# Editing an antibody Fv against a Deinococcus DUF309 protein

The target is a DUF309 domain-containing protein from Deinococcus.

Target sequence: MQERLKKGILLFNARQYWEAHEAWEELWMQATGDDRKALSVLILFAAAMHKRWVHGSLTHRNFHKAQRHLNEIPCLFEGINLCSLKETVWQALSDPEVTPEIPLD

Starting Fv, numbered sequentially along each chain: VH: EVQLQQSGAELVKPGASVKLSCTASGFYFSLYLMHWVKQRPEQGLEWIGRISVFSQETKYDPKFQGKATITADTSSNAAYLQLSSLTSEDTAVYFCARLDFDPSYWGQGTLVTVSS VL: DIVLTQSPASLAVSLGQRATISCRASESVSYGGIDYLHWYQQKPGQPPKLLIYRASNLASGIPTRFSGSGSRTDFTLTINPVEADDVATYYCQQLANSPKAFGGGTKLEIK

This is the structural model for those sequences.
């Protein structure tokens, strides 16, 4: 697993969503094809969580944009199940007891 | 159109179990949390618990631990509430609900009557 | 567990006047600047109907004479002016932490 990807995962799991977004954007700038779309999904999930929890935003535009990218790629990216993450991110946008986590093994 | 259609009224004896269903339509069921709420005759609303449909993880009010079991089945688009060891205290209307966002959606309620 | 205390338990208000219903939480229901406190109206034989979500947001199709205010632990539902159709029981609910408790309810009547 690429070190910047892993760094973003650790930050995301620590609820540092803006920092996770930044880590994955650095990787996204060099990515192409399905890898770029998968990184876009991760970036947009982090952006959705950041807007919600830091800015109090009730909009879901970033989540729906991520879902559109996810519809065009496989669920599994570098050992990450993006489809499972989609479900928990969506639920976390409505229920503060739901905390999304990206497993690291 | 979003709908939560609940199963019909139940007349059951003390000590029995009953399983209530709530069938969802008009939305992507696995994305949502499904809640169950109890209302005894002429009483207030009591939150029983909820299930994360995709993950199958449940949360309960401690008062209903051991009494209520919430399950969900994505193949049938249904959530279920099982009540065990029924007593007269379990006589109530039971609602399923999707409470996450505006609008909220509630089933029509299922009356369970526990009678000897 | 977060306990919601509604007051009053019952309220009689003249048509055209203002009704005010209080809901107090034993702990903050605020996360990320959002208050996870909702208000419902329930008439006999019907499921509850959402009036106000997240403390102050008017639900779709609900008249503007309903409004919500407050934050963290102290919340208010205001009906102004009260109309005959408002005869019902009103509940607050917090969705911040399990158990996702309801308040005890407030019955509104026209005097």
């Amino acid at each position: 697993m690429q070190e910047r990807l892993k760094k973003g995962i650790l930050l995301f799991n620590a609820r540092q969503y803006w920092e996770a977004h930044e880590a994955w954007e650095e990787l996204w700038m060099q990515a192409t094809g399905d890898d770029r779309k998968a990184l876009s999904v991760l970036i947009l999930f982090a952006a959705a969580m950041h807007k919600r929890w830091v800015h109090g935003s009730l909009t879901h535009r970033n989540f729906h944009k991520a879902q559109r990218h996810l519809n065009e790629i496989p669920c599994l990216f570098e050992g990450i199940n993006l489809c499972s993450l989609k479900e928990t991110v969506w639920q976390a946008l409505s229920d503060p007891e739901v905390t999304p986590e990206i497993p690291l093994d | 159109e979003v709908q939560l259609q609940q199963s019909g009224a139940e007349l059951v004896k003390p000590g029995a179990s009953v399983k209530l269903s709530c069938t969802a339509s008009g939305f992507y069921f696995s994305l949502y949390l499904m809640h169950w709420v109890k209302q005894r005759p002429e009483q207030g609303l009591e939150w029983i618990g909820r299930i994360s449909v995709f993950s199958q993880e449940t949360k309960y009010d401690p008062k209903f631990q051991g009494k209520a079991t919430i399950t969900a089945d994505t193949s049938s688009n249904a959530a279920y509430l099982q009540l065990s060891s029924l007593t007269s205290e379990d006589t109530a209307v039971y609602f399923c609900a999707r409470l996450d966002f505006d609008p909220s959606y509630w089933g029509q309620g299922t009356l369970v009557t526990v009678s000897s | 567990d977060i306990v919601l205390t509604q007051s009053p338990a019952s309220l009689a208000v003249s048509l055209g006047q203002r009704a005010t219903i209080s809901c107090r939480a034993s702990e903050s229901v605020s996360y990320g600047g959002i208050d996870y406190l909702h208000w419902y109206q329930q008439k006999p034989g019907q499921p509850p109907k959402l009036l106000i979500y997240r403390a102050s947001n008017l639900a779709s199709g609900i008249p503007t004479r309903f409004s919500g205010s407050g934050s963290r632990t102290d919340f208010t539902l205001t009906i102004n002016p009260v109309e005959a159709d408002d005869v019902a029981t009103y509940y607050c609910q917090q969705l911040a932490n399990s158990p996702k408790a309801f308040g005890g309810g407030t019955k509104l009547e026209i005097k």

All structures and binding outcomes here are computed predictions, not measurements.

## Mutant 1

Lysine in place of VH Ser52, with methionine in place of VL Tyr36, is predicted to diminish binding sharply. In the parent sequence, the CDR-H2 serine hydrogen-bonds to target Gln91, while the CDR-L1 tyrosine hydrogen-bonds to target Arg52 and rests against Pro96. Lysine may be too long, and methionine lacks the hydroxyl, but the mutant has no reliable pose to check either idea.

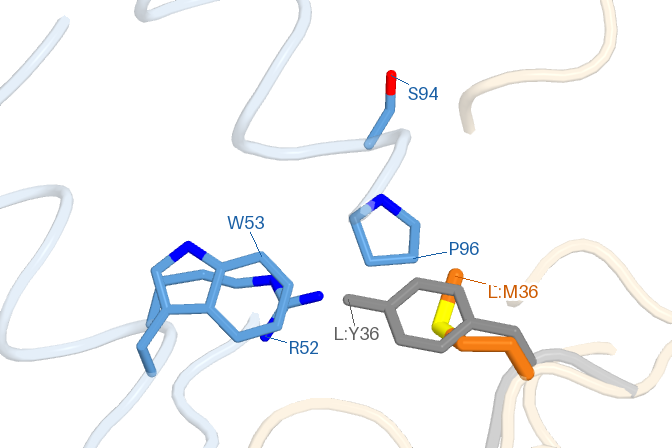
Methionine in place of VL Tyr36, laid onto the parent pose near target Arg52, Trp53, Ser94 and Pro96, with the old side chain gray, the new orange and target residues blue. In every panel, a dashed line is a polar contact in that particular model; the text counts only contacts that most of the models share.

## Mutant 2

With asparagine in place of VH Ser52 and phenylalanine in place of VL Tyr31, predicted binding is greatly diminished. The serine bonds to target Gln91, and the tyrosine lies against target Trp53 and Pro96. Both edits look conservative, yet no dependable complex emerges, and the old contacts do not explain why.

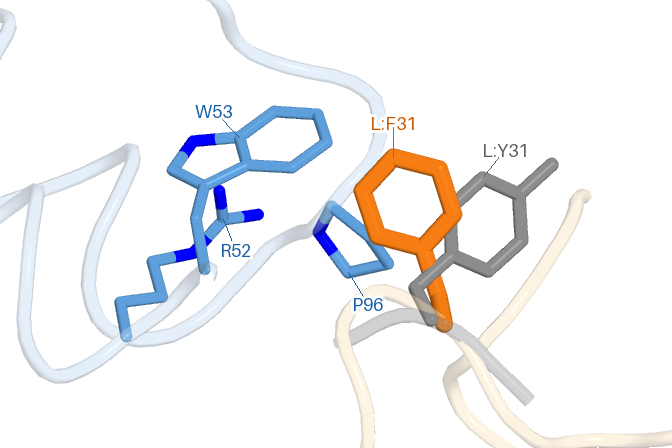
Phenylalanine in place of VL Tyr31, with target Arg52, Trp53 and Pro96.

## Mutant 3

Histidine in place of VL Tyr31 and alanine in place of VL Gly32 are together predicted to boost binding. The smaller ring keeps target Pro96 but leaves Trp53, which the alanine now meets where glycine only grazed it. The added methyl may compensate for the smaller ring. VH Phe101 loses target Trp90, but this mutant becomes the parent sequence.

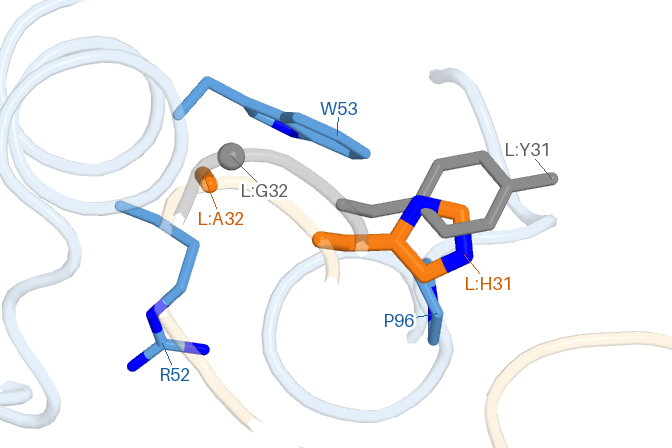
Histidine in place of VL Tyr31 and alanine in place of VL Gly32, with target Arg52, Trp53 and Pro96.

## Mutant 4

Aspartate in place of VL Ser98 leaves predicted binding about the same. The CDR-L3 serine's hydrogen bonds to target Glu97 disappear, as does VL Lys100's salt bridge to it, and the new carboxylate sits near acidic target Asp95 and Glu97. Fresh contacts, from VH Phe101 to target Leu58 and VL Tyr36 to target Trp53, may offset this. The serine stays.

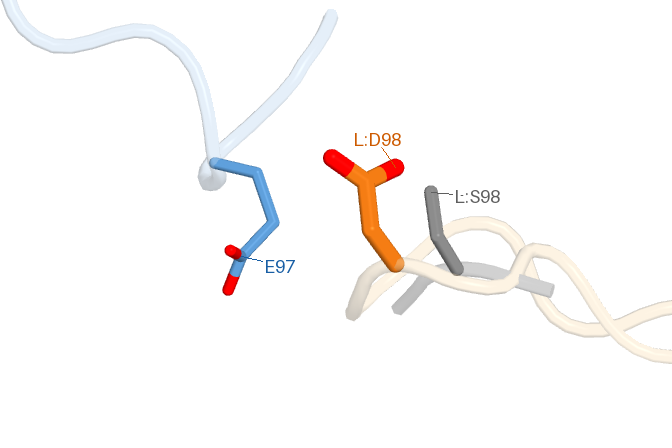
Aspartate in place of VL Ser98, with target Glu97.

## Mutant 5

A steep drop in binding is predicted for glutamate in place of VH Phe101 plus aspartate in place of VL Tyr36. The CDR-H3 phenylalanine touches target His60 and Ser94, and the tyrosine covers target Pro96. No credible pose remains, plausibly because carboxylates are costly to bury where aromatic rings sat.

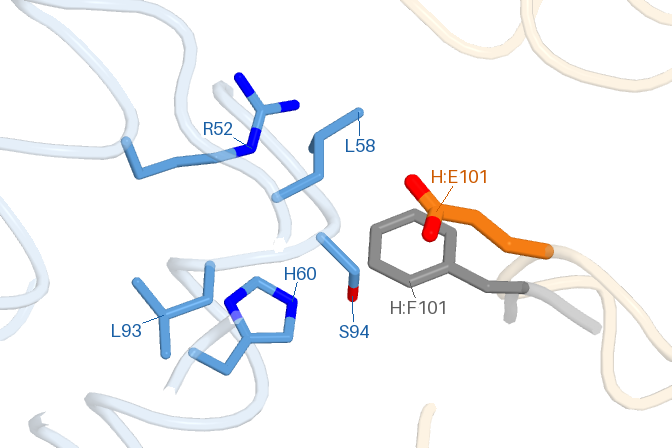
Glutamate in place of VH Phe101, with target Arg52, Leu58, His60, Leu93 and Ser94.

## Mutant 6

Tyrosine in place of VH Arg50, alone, is predicted to diminish binding severely. The CDR-H2 arginine forms a salt bridge with target Asp95, and the mutant finds no convincing pose. A rigid, neutral ring may fit poorly beside this acidic loop, so the lost bridge need not be the whole explanation.

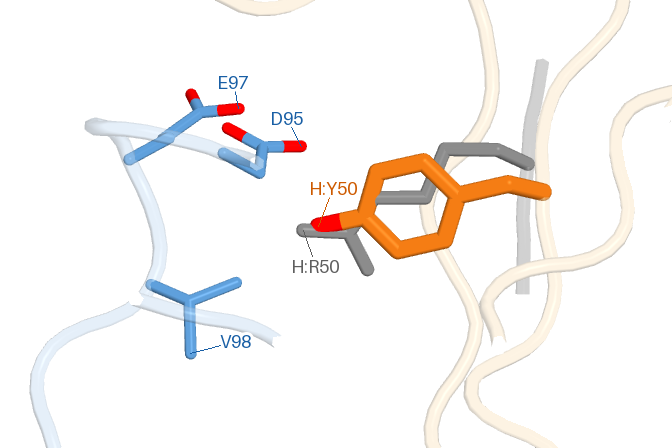
Tyrosine in place of VH Arg50, with target Asp95, Glu97 and Val98.

## Mutant 7

Predicted binding hardly changes with tyrosine in place of VH Lys59. The lysine only brushes target Glu97 and the tyrosine makes no lasting contact, so little seems to be at stake. The parent sequence keeps its lysine.

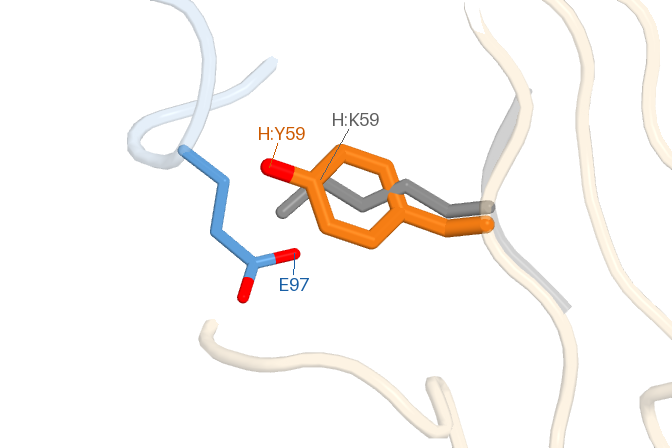
Tyrosine in place of VH Lys59, with target Glu97.

## Mutant 8

Glutamate in place of VL Ala59, paired with leucine in place of VL Ala96, is predicted to boost binding. Neither residue at VL 59 holds a target contact, whereas the CDR-L3 leucine settles against target Pro96, a nonpolar ring that alanine scarcely reached. VL His31 trades that proline for a hydrogen bond to the target Trp53 backbone, and VH Phe101 gains target Arg52 and Leu58, though VL Ala32 loosens from Trp53. Leucine is the likelier contributor, but both edits enter the parent sequence.

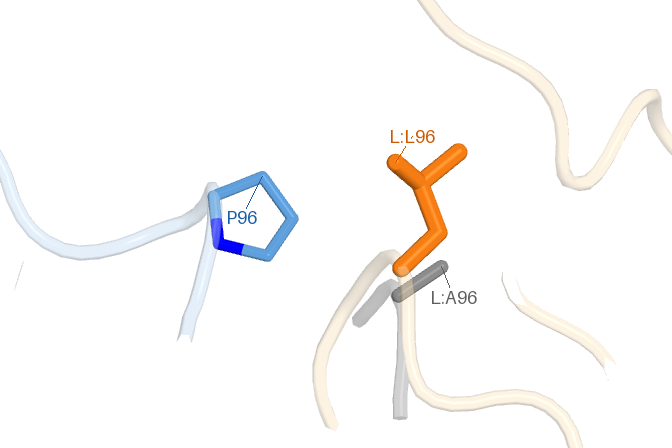
Leucine in place of VL Ala96, with target Pro96.

## Mutant 9

Alanine in place of VH Leu31 and glycine in place of VL Ala32 are predicted to diminish binding markedly. The CDR-H1 leucine leans on target Glu87 and Trp90, which alanine hardly reaches, and VH Phe101 shifts from target Arg52 and Leu58 to Trp90. Glycine gains a backbone hydrogen bond to target Gly56, apparently too little to repay the lost packing.

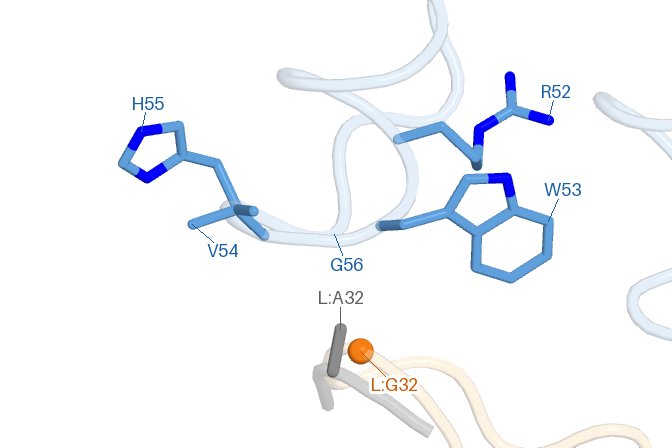
Glycine in place of VL Ala32, with target Arg52, Trp53, Val54, His55 and Gly56.

## Mutant 10

Methionine in place of VH Leu31 is predicted to boost binding by itself. It keeps leucine's contacts with target Glu87 and Trp90 and extends to Phe63. A longer, flexible nonpolar chain seems to fill this space between helices better, and it joins the parent sequence.

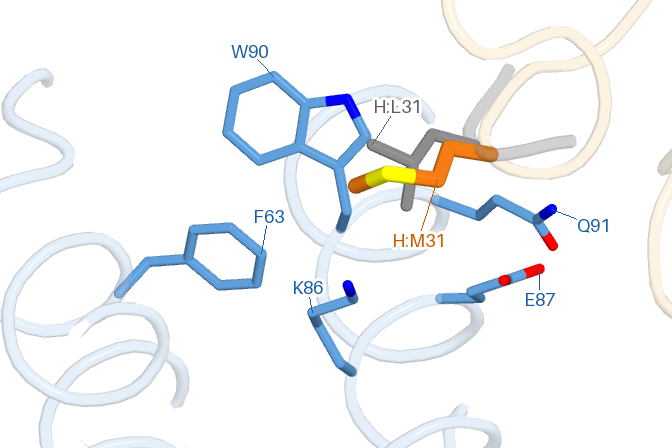
Methionine in place of VH Leu31, with target Phe63, Lys86, Glu87, Trp90 and Gln91.

## Mutant 11

Given glutamine in place of VH Tyr32 and glycine in place of VL Ser98, predicted binding falls a long way. The tyrosine both lies against and hydrogen-bonds to target Trp90, while the serine bonds to target Glu97. No trustworthy pose survives. Since mutant 4 tolerates losing the serine, the missing ring is the stronger suspect, though glycine could also loosen CDR-L3.

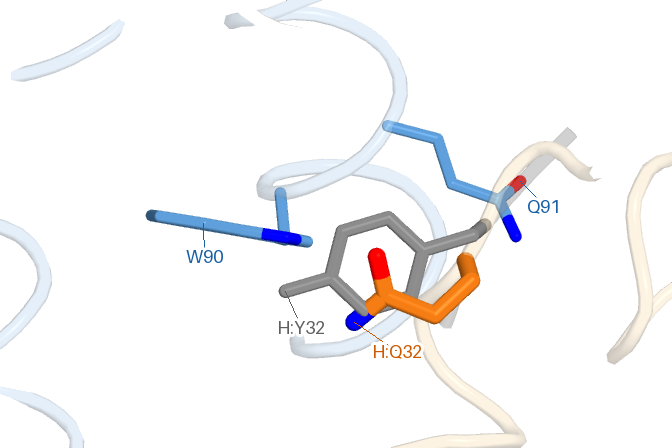
Glutamine in place of VH Tyr32, with target Trp90 and Gln91.

## Mutant 12

Threonine in place of VH Ser30, serine in place of VH Phe101 and valine in place of VL Ile34 are jointly predicted to diminish binding. Threonine preserves the hydrogen bonds to target Glu87 and Gln91, and valine still meets target Gly56 and Leu58. The clearest loss is at VH 101, where serine abandons target Arg52 and Leu58 and only skims Ser94, probably leaving a gap.

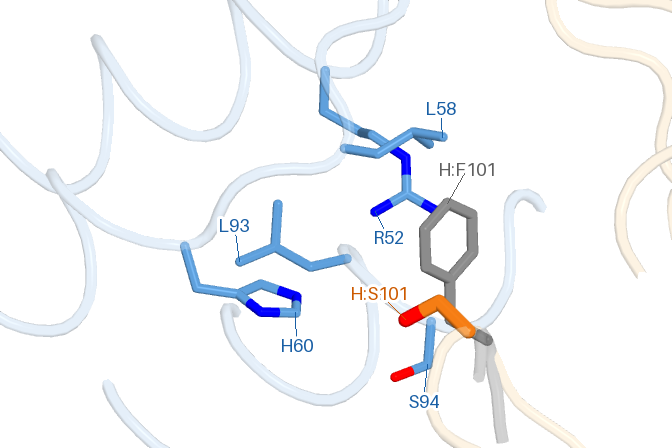
Serine in place of VH Phe101, with target Arg52, Leu58, His60, Leu93 and Ser94.

## Mutant 13

Weaker binding is predicted for asparagine in place of VH Ser52 with lysine in place of VL Asn97. Asparagine retains the hydrogen bond to target Gln91, and lysine contacts target Glu97 more fully, without a salt bridge. However, VH Leu33 leaves target Gln91, VH Arg50 loses its bridge and VH Phe101 releases target Arg52. The larger residue at VH 52 may nudge its neighbors out of place.

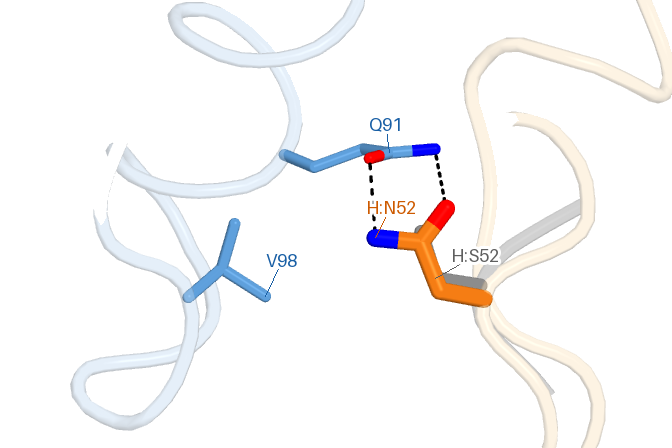
Asparagine in place of VH Ser52, with target Gln91 and Val98.

## Mutant 14

Threonine in place of both VH Tyr28 and VH Ser30, with leucine in place of VH Phe54, is predicted to boost binding. VH Thr28 grazes target Glu87 where tyrosine had no stable contact, and VH Thr30 keeps serine's hydrogen bonds. Leucine holds target Ser84 but gives up Glu87 and Thr88.

VH Leu33 gains target Val98 and VH Lys59 gains target Glu97, although VH Arg50's salt bridge goes. Smaller side chains may let VH sit differently, but no single edit can be credited. All three pass into the parent sequence.

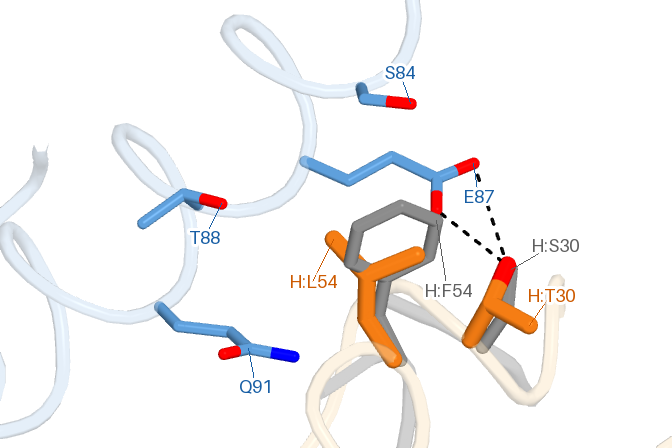
Leucine in place of VH Phe54 and threonine in place of VH Ser30, with target Ser84, Glu87, Thr88 and Gln91.

## Mutant 15

Threonine in place of VH Asp100 and valine in place of VL Ile34 diminish predicted binding. Threonine adds a contact with target Ser94, and valine keeps target Gly56 and Leu58, so the edited residues offer no clear explanation. Indirect losses may matter: VH Phe101 trades target Leu58 for Leu93, and VH Lys59 leaves target Glu97.

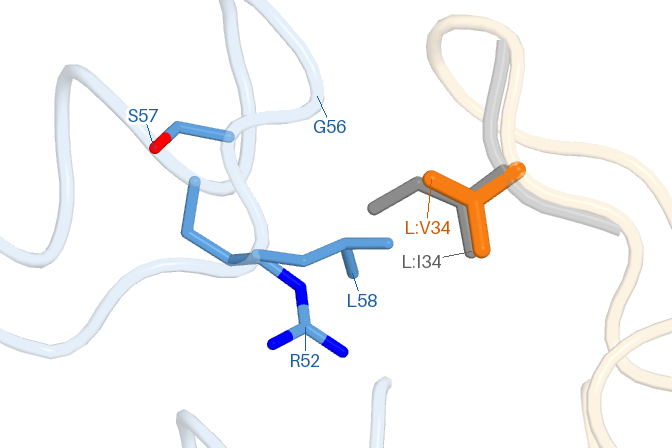
Valine in place of VL Ile34, with target Arg52, Gly56, Ser57 and Leu58.

## Mutant 16

The combination of tryptophan in place of VH Tyr32 and leucine in place of VH Phe101 is predicted to diminish binding. Tryptophan stays against target Trp90 but lacks tyrosine's hydrogen bond. Leucine retains only target Ser94, suggesting that nonpolar character alone cannot replace the ring's reach to Arg52 and Leu58.

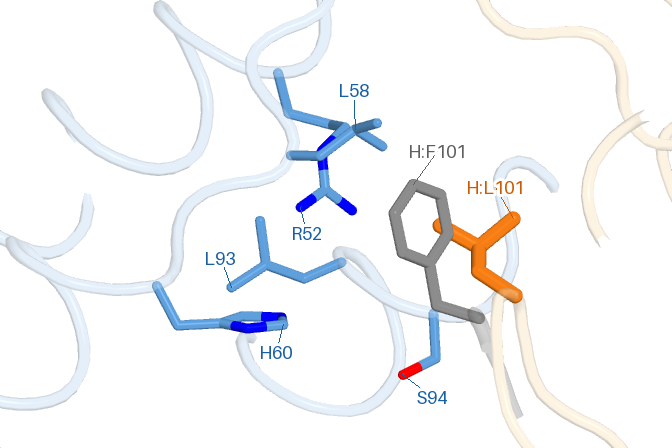
Leucine in place of VH Phe101, with target Arg52, Leu58, His60, Leu93 and Ser94.

## Mutant 17

With asparagine in place of VH Phe101 and tyrosine in place of VL His31, binding is predicted to decline. Asparagine hydrogen-bonds to target Ser94 and touches Trp90, but forfeits Arg52 and Leu58. Tyrosine rests on target Trp53 without histidine's bond to its backbone. Either loss could be responsible.

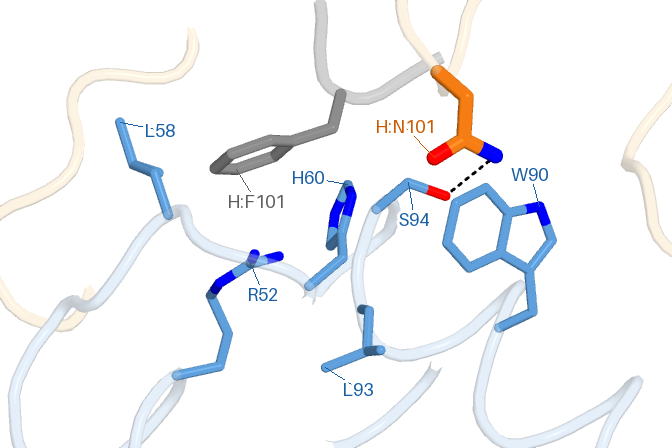
Asparagine in place of VH Phe101, with target Arg52, Leu58, His60, Trp90, Leu93 and Ser94.

## Mutant 18

Histidine in place of VL Leu95 and glutamate in place of VL Leu96 are predicted to diminish binding greatly. VL 95 remains marginal to the interface, but glutamate loses leucine's close fit against target Pro96 and brings negative charge toward an acidic loop, both likely penalties. VH Phe101 also slips off target Arg52 and Leu58.

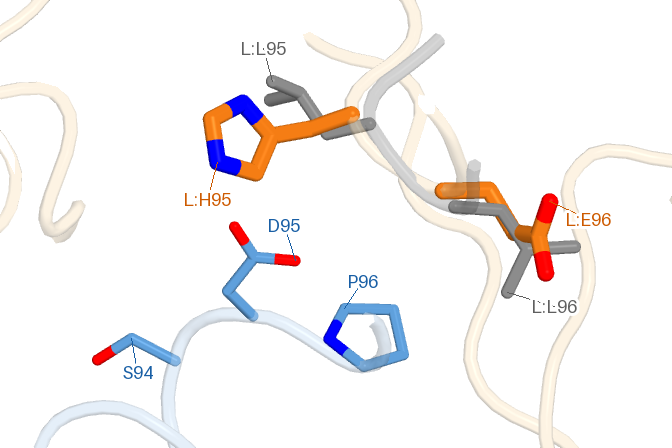
Histidine in place of VL Leu95 and glutamate in place of VL Leu96, with target Ser94, Asp95 and Pro96.

## The resulting design

Mutant 14 is the best overall, with a confidently modelled interface and far better predicted binding than the start. It carries Thr28, Thr30, Met31 and Leu54 in VH, and His31, Ala32, Glu59 and Leu96 in VL.

Final sequence: VH: EVQLQQSGAELVKPGASVKLSCTASGFTFTMYLMHWVKQRPEQGLEWIGRISVLSQETKYDPKFQGKATITADTSSNAAYLQLSSLTSEDTAVYFCARLDFDPSYWGQGTLVTVSS VL: DIVLTQSPASLAVSLGQRATISCRASESVSHAGIDYLHWYQQKPGQPPKLLIYRASNLESGIPTRFSGSGSRTDFTLTINPVEADDVATYYCQQLLNSPKAFGGGTKLEIK

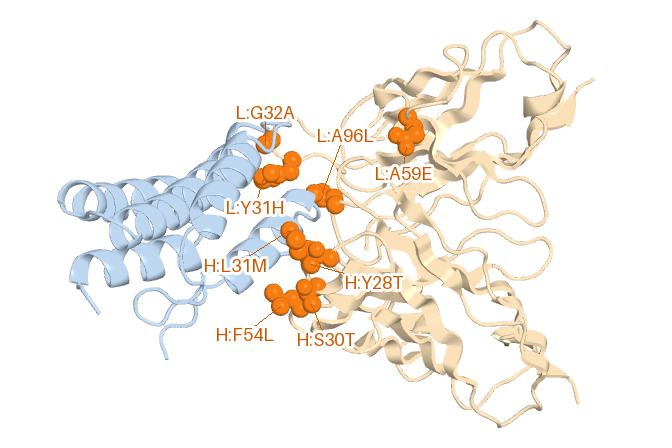
The final complex, with the target pale blue, the binder pale orange and side chains differing from the start as orange spheres.

## What this target wants

Along the target helix bearing Glu87, Trp90 and Gln91, the predictions favor small hydroxyl residues at VH 30 and 52, tyrosine at VH 32, and a long nonpolar chain at VH 31, where methionine gives the only gain traced to a single edit.

Around target Arg52, Trp53 and Leu58, they favor phenylalanine at VH 101, histidine and alanine at VL 31 and 32, and isoleucine at VL 34. At the target's Asp95–Val98 loop, they favor leucine at VL 96 and tyrosine at VL 36 against the proline, with VH Leu33 alongside and VL Lys100 pairing with the acids. VH 50 prefers arginine to tyrosine, even though the final model lacks its salt bridge.

The predictions argue against shrinking VH 31 or 101, enlarging VH 52, or putting carboxylates at VH 101, VL 36 or VL 96. Those warnings come from combined edits, so each is an inference.